Designing a minibinder against a bacterial CHP02436-containing protein

How does a small protein grip a surface that is both greasy and charged? The largely helical site on this bacterial CHP02436-containing protein mixed tyrosine, tryptophan and leucine with glutamate and lysine, so covering its nonpolar side chains also meant approaching charges that like water.

The target sequence was: MSNRVTEYPVDDPLSRKSFHFAIRIVKLSKYLRETHQEYELAKQVIRSGTAIGALVREAKFAQSKPDFLHKLSIALKEAYETDYWLELLWKSDYLDDKMYQSIKPEITELLKILVSSTKTIKHTEK

The starting binder was: MSLSEEEQKELLREEIEKAIRTFRFAGRSKREIKKRTLLVGAVFYRKYGDPEFKEIAREEAKKV

This is the structural model for those sequences.
């Protein structure tokens, strides 16, 4: 008994946007380490920020629809965590307004897509 | 425009409350949430230099 196709189209907006975001997070992590000698937040943000795209990619090979939604729900949680780290970096002056305004829309867009894709996941904190 | 010492402490408490809520939603364990709370305090200490920021974070971590 086989399930549906395990791959999604290469033009999937979630896949493209989450990969692009991961590249930006890697660059942000490098900036924090090199410019501010800030290693702990760099470690936190790179871990959560690149996990989004990794989980989205893993979801493309999910074994079932429930497995697919589970992987995306984890990606959503990583996106919320990343959003928090970006805000902390901004409010603690590691990111200026220009840098924050450059990346904040991308995480906001990922959050919107992940929320929509995981409709059964309730937001318990607002 | 720089924040006063009291404003910095208020910001720390607000950021910690947000962190705890976020990481609970993310399914992090109590131990993990405590570690991240202490990290937020350490960030403020490194930025502003006052060791009281670490003590505030320790107090908040006990509430987790």
């Amino acid at each position: 008994m086989s399930n549906r196709v395990t791959e999604y189209p290469v033009d999937d907006p979630l896949s493209r946007k989450s990969f692009h975001f991961a590249i930006r997070i890697v660059k942000l992590s490098k900036y924090l380490r090199e410019t501010h000698q800030e290693y702990e937040l760099a470690k936190q943000v790179i871990r959560s920020g690149t996990a989004i795209g990794a989980l989205v990619r893993e979801a493309k090979f999910a074994q079932s629809k429930p497995d697919f939604l589970h992987k995306l729900s984890i990606a959503l949680k990583e996106a919320y965590e990343t959003d928090y780290w970006l805000e902390l970096l901004w409010k603690s002056d590691y990111l200026d307004d220009k840098m924050y305004q450059s990346i904040k829309p991308e995480i906001t867009e990922l959050l919107k897509i992940l929320v929509s894709s995981t409709k059964t996941i309730k937001h318990t904190e607002k | 425009m720089s924040l006063s010492e009291e404003e910095q402490k208020e910001l720390l408490r607000e950021e910690i409350e947000k962190a705890i809520r976020t990481f609970r939603f993310a399914g992090r364990s109590k131990r993990e949430i405590k570690k991240r709370t202490l990290l937020v305090g350490a960030v403020f200490y490194r930025k502003y230099g006052d060791p009281e920021f670490k003590e505030i974070a320790r107090e908040e971590a006990k509430k987790v």

Every structure and binding effect here was computed, and none was measured. The binder met the site with two helices and a loop. Each variant was built from, and compared with, the best design so far, called the baseline.

The first variant was A26I/V43K. Binder Ala26 had grazed target Lys77 and Glu81, while Val43 rested on target Leu41. The modelled interaction got much weaker, and no reliable binding arrangement emerged. Isoleucine may have crowded a tight spot, or lysine may have brought charge into a nonpolar contact.

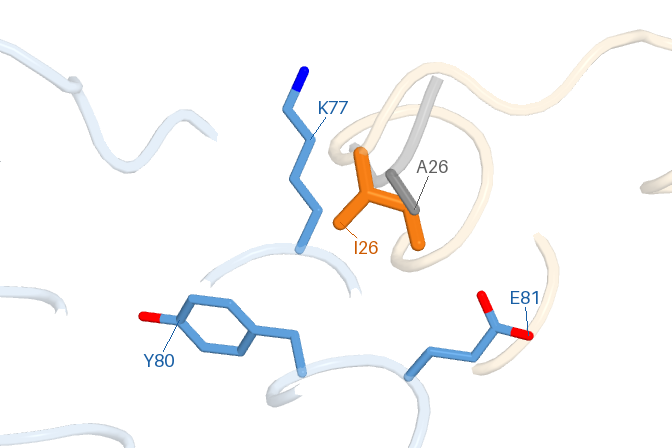
A26I overlaid on the earlier pose, with the old side chain gray, the new one orange, and target Lys77, Tyr80 and Glu81 blue. In every panel, a dashed line is a polar contact in that particular model; the text goes by what most predictions agree on, which may be fewer bonds.

F23I/K47R changed binder Phe23, which lay against target Glu81, Tyr84 and Trp85, and binder Lys47, which touched target Ser92 and Asp93. This greatly weakened the modelled interaction, leaving the binder's placement uncertain. Losing the broad aromatic face seemed the likelier cause, although neither edit was tested alone.

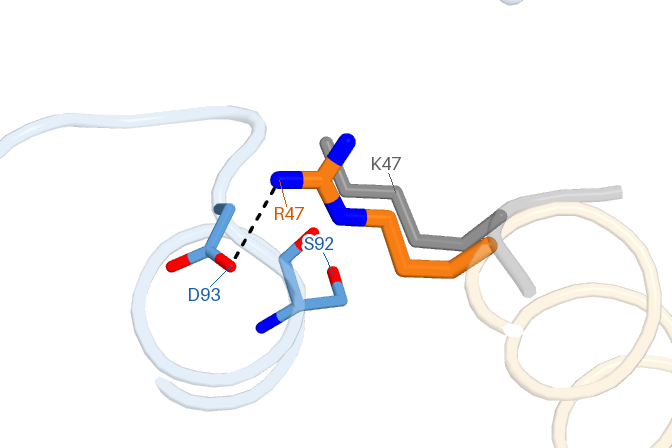
K47R beside target Ser92 and Asp93.

In L39G/V43L, binder Leu39 had covered target Glu40, Leu41, Gln44 and Trp85, sharing Leu41 with binder Val43. The modelled interaction became far weaker, with no dependable pose. Glycine probably left a gap and may have loosened the helix.

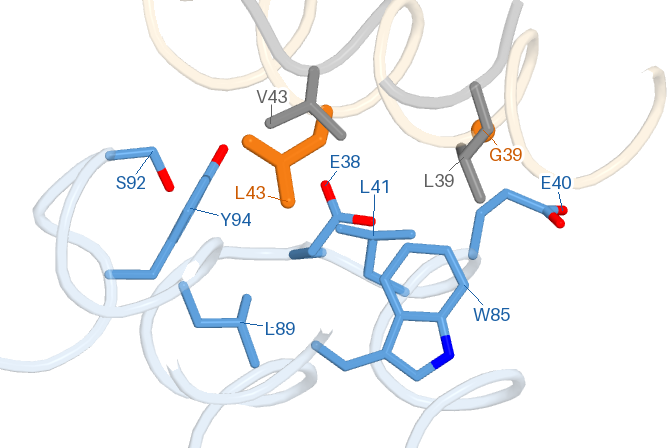
L39G/V43L near target Glu40, Leu41 and Trp85.

K18R/F25R replaced binder Lys18, which lay on target Tyr84 and formed a salt bridge with Glu87, and binder Phe25, which leaned on target Lys77 and Tyr80. The modelled interaction got weaker. Arg18 kept the lysine's partners, but Arg25 retained only Tyr80, suggesting that the phenyl ring had fitted better.

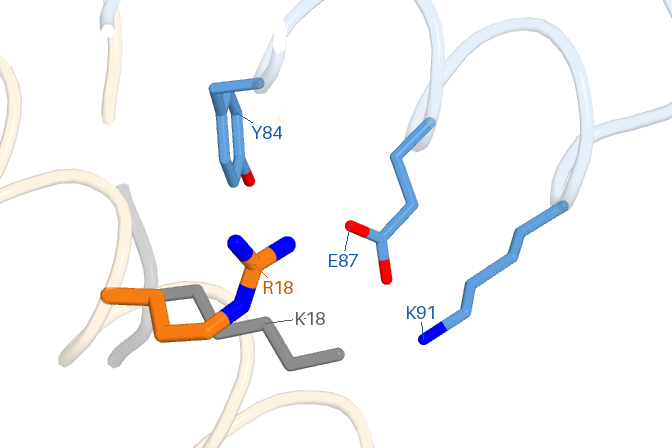
K18R with target Tyr84, Glu87 and Lys91.

V40L/V43E altered the binder valines that touched target Leu88 and Leu41, respectively. A much weaker modelled interaction followed, without a trustworthy placement. Stripping water from a glutamate beside leucine could have been costly, as could the extra bulk at position 40.

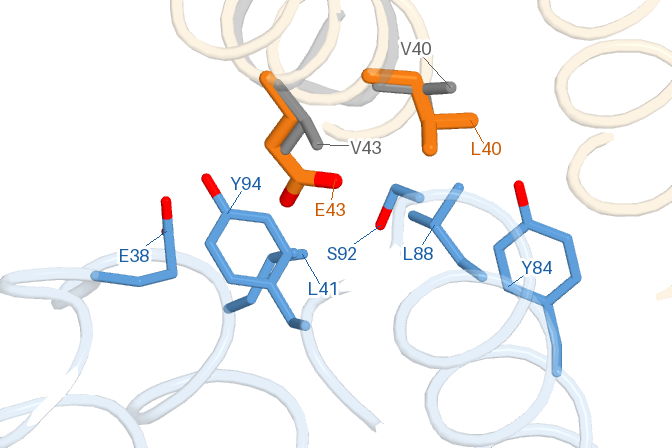
V40L/V43E overlaid on the earlier pose, near target Leu41, Tyr84 and Leu88.

Before R24Y/R28K, binder Arg24 had no lasting target contact, while the loop's Arg28 bridged target Glu78 and Glu81. The modelled interaction weakened. Tyr24 found no steady partner, and Lys28 paired only with Glu81 while sitting near the positive target Arg47. That poorer charge match may have outweighed a new contact between binder Leu11 and target Lys91.

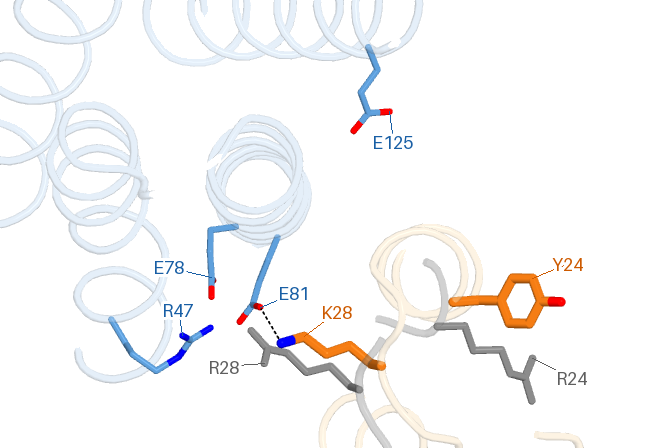
R24Y/R28K with target Arg47, Glu78 and Glu81.

F25S/I33L exchanged the binder ring that lay on target Lys77 and Tyr80, along with an isoleucine lacking steady target contact. The modelled interaction came out far weaker, and the binder could not be placed reliably. Serine was presumably too small to replace the ring's packing.

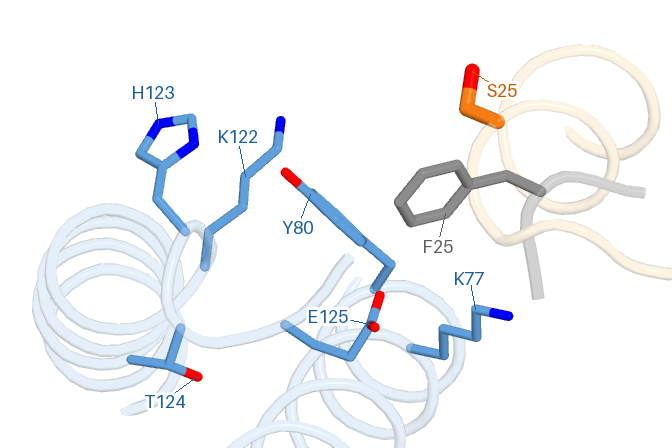
F25S near target Lys77 and Tyr80.

In F44Q/R46V, binder Phe44 had only brushed target Leu88, whereas binder Arg46 paired with target Glu38. The edits left the modelled interaction much weaker and the pose unresolved. Valine could not form that salt bridge, and the phenylalanine may also have supported the binder's own fold.

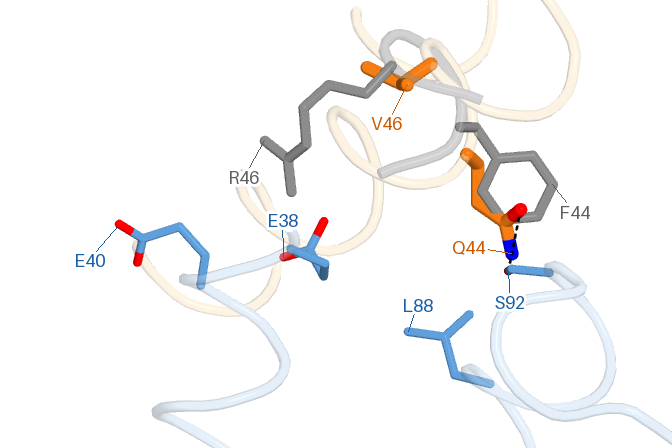
F44Q/R46V with target Glu38, Glu40 and Leu88.

E6K/A26S changed binder Glu6, which had no steady target partner, and Ala26, at the edge of target Lys77 and Glu81. The modelled interaction got much stronger, and both edits entered the baseline. Ser26 nestled against Glu81 and hydrogen-bonded to it, while binder Thr22 gained contact with Glu81 and binder Leu11 with target Lys91. A small hydroxyl plausibly suited this carboxylate where bulky isoleucine had not. Lys6 made no steady contact, though a longer-range charge effect remained possible.

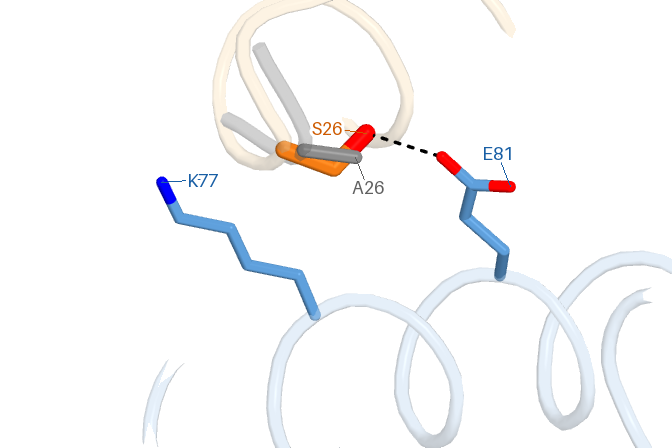
A26S beside target Lys77 and Glu81.

T22L/V40Y replaced binder Thr22, which sat among target Tyr80, Glu81 and Tyr84, and binder Val40, on target Leu88. The modelled interaction weakened sharply, and no convincing pose was found. Either larger side chain could have held the helices away from the target.

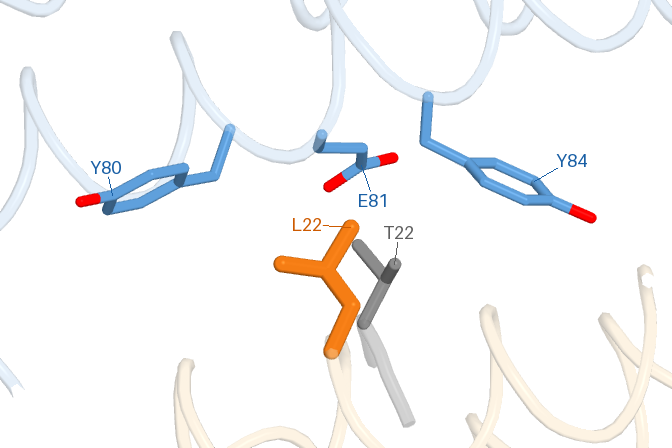
T22L among target Tyr80, Glu81 and Tyr84.

In I16M/R36Q, binder Ile16 had skimmed target Tyr84, and binder Arg36 lay on target Trp85 near Arg47. The result was a far weaker modelled interaction. Met16 still skimmed Tyr84 and Gln36 still met Trp85. Despite gains elsewhere, binder Thr22 and Ser26 lost packing against target Tyr84 and Glu81, respectively. Arginine's attraction to the tryptophan ring may have mattered, but the contacts did not clearly explain so large a loss.

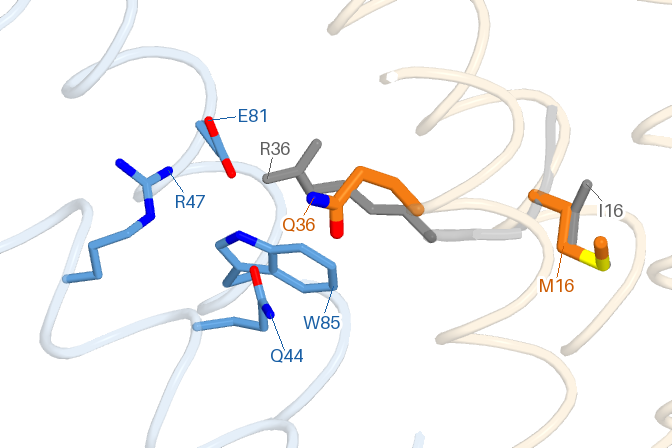
I16M/R36Q with target Arg47, Glu81 and Trp85.

E15M/A42K edited both helices. Binder Glu15 had touched target Leu88 and Lys91 and made a backbone hydrogen bond with Tyr84, close to the negative Glu87, while binder Ala42 had no steady partner. The modelled interaction grew stronger, and both edits joined the baseline. Met15 kept the hydrogen bond and lay against target Tyr84, Glu87 and Leu88, while binder Lys42 and Arg46 both gained salt bridges to target Glu40. Relieved repulsion, better packing and new charge pairing could each have contributed.

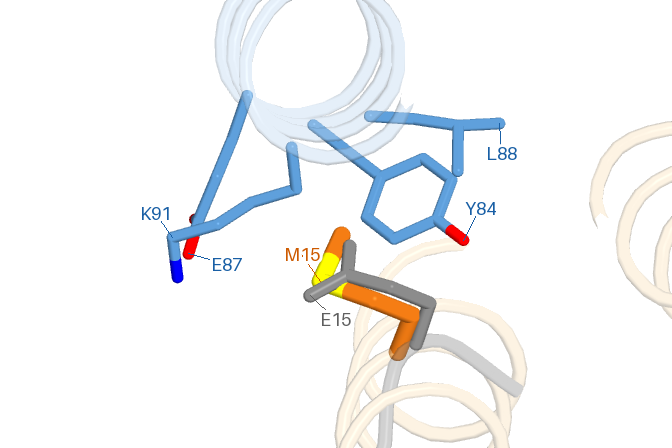
E15M among target Tyr84, Glu87, Leu88 and Lys91.

L39T/V40W changed binder Leu39, then on target Glu40, Leu41 and Trp85, and binder Val40, on target Tyr84 and Leu88. The modelled interaction got much weaker, with no settled arrangement. Threonine may have underfilled the first space, like glycine, while tryptophan may have overfilled the second.

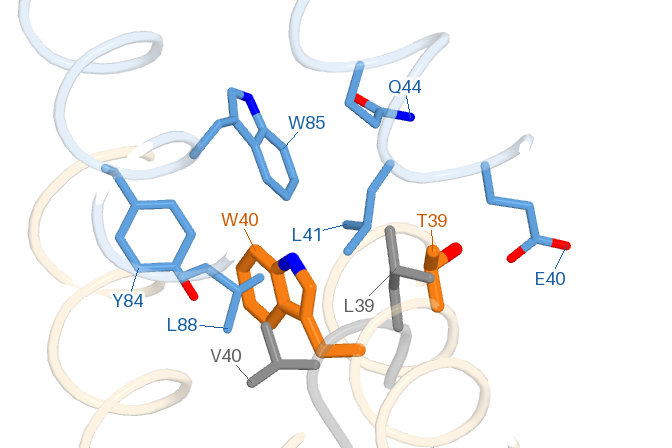
L39T/V40W near target Leu41, Tyr84, Trp85 and Leu88.

Before T22K/F23H, binder Thr22 touched target Tyr80 and Glu81, and binder Phe23 spanned target Glu81, Tyr84 and Trp85. This pair made the modelled interaction far weaker. Lys22 reached target Asp83, but His23 kept only Glu81, and binder Ser26 lost its hydrogen bond. New salt bridges apparently could not repay those losses.

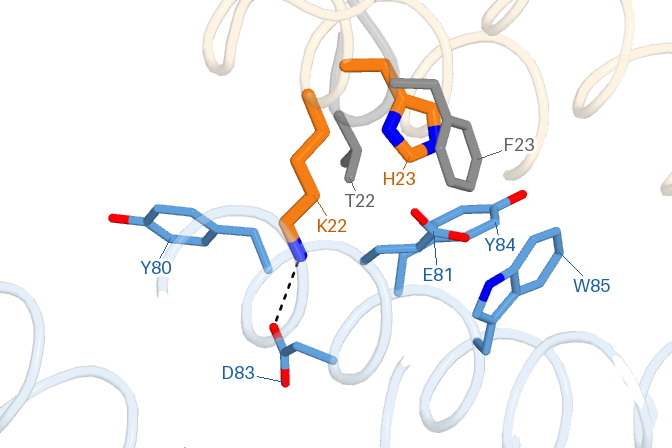
T22K/F23H with target Glu81, Asp83, Tyr84 and Trp85.

M15I/R36E replaced the binder methionine lying on target Tyr84, Glu87 and Leu88, and the arginine on target Trp85. The modelled interaction weakened greatly. Ile15 touched target Tyr84 and Lys91 but lost the backbone hydrogen bond, while Glu36 kept Trp85 and hydrogen-bonded to target Gln44. Branched isoleucine may have fitted poorly, or reversing the charge may have hurt near the target's glutamates.

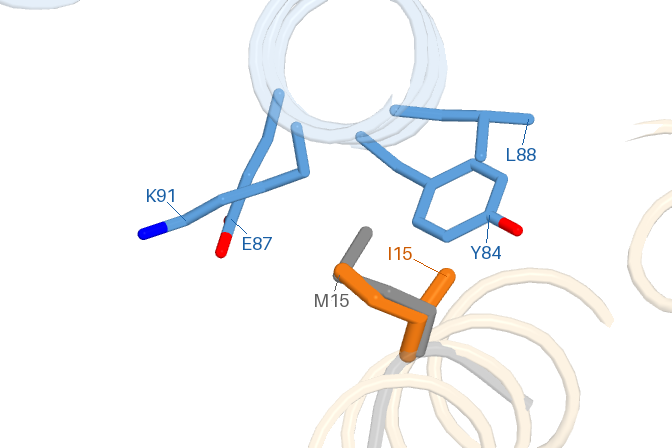
M15I among target Tyr84, Glu87, Leu88 and Lys91.

M15K/K18W changed that same methionine and binder Lys18, the salt-bridge partner of target Glu87. The modelled interaction again became much weaker. Lys15 took over the salt bridge and kept the backbone hydrogen bond but lost methionine's packing, and Trp18 lay against target Tyr84, Glu87 and Glu125. Binder Leu11 also left target Lys91, so lost nonpolar contact was a plausible cause.

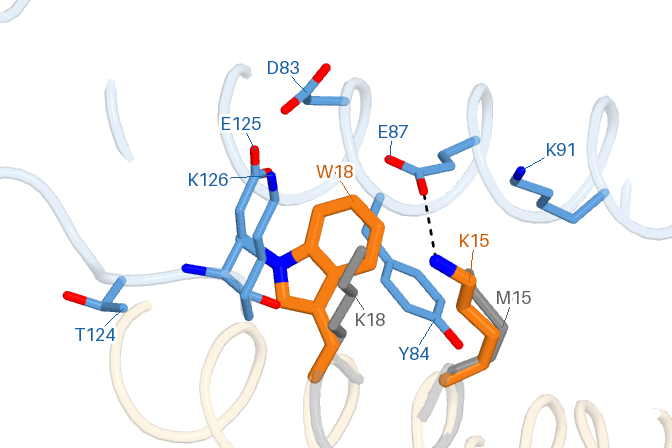
M15K/K18W near target Tyr84, Glu87 and Glu125.

The best design overall carried E6K/E15M/A26S/A42K, with a confidently predicted interface and a much stronger modelled interaction than the start. Its sequence was: MSLSEKEQKELLREMIEKAIRTFRFSGRSKREIKKRTLLVGKVFYRKYGDPEFKEIAREEAKKV

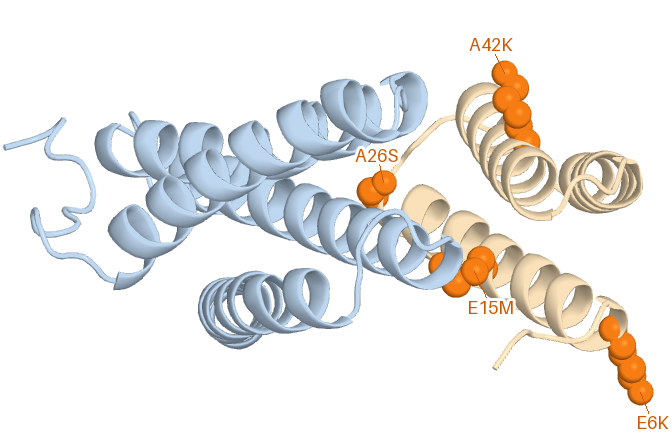
The final complex, with the target pale blue, the binder pale orange and the side chains changed from the start as orange spheres.

What did this target want from a binder? Because edits came in pairs, each position's preference remained an inference. The predictions favored a nonpolar core: binder Phe23 on target Tyr84 and Trp85, Phe25 on target Lys77 and Tyr80, Leu39 on target Leu41 and Trp85, and a flexible Met15 on target Tyr84 and Leu88. Compact side chains suited the spaces between, namely threonine at binder position 22, valines at 40 and 43, and a serine at 26 hydrogen-bonding to target Glu81.

Around that core, the predictions favored positive binder residues: Lys18 for target Glu87, Arg28 for target Glu81, Lys42 and Arg46 for the target's Glu38 and Glu40 patch, and Arg36 against target Trp85. They disfavored variants that removed the core's aromatic rings, shortened Leu39, added bulk at binder positions 22, 26 or 40 beyond those compact residues, put charge at 43, or gave up the positive side chains around the rim.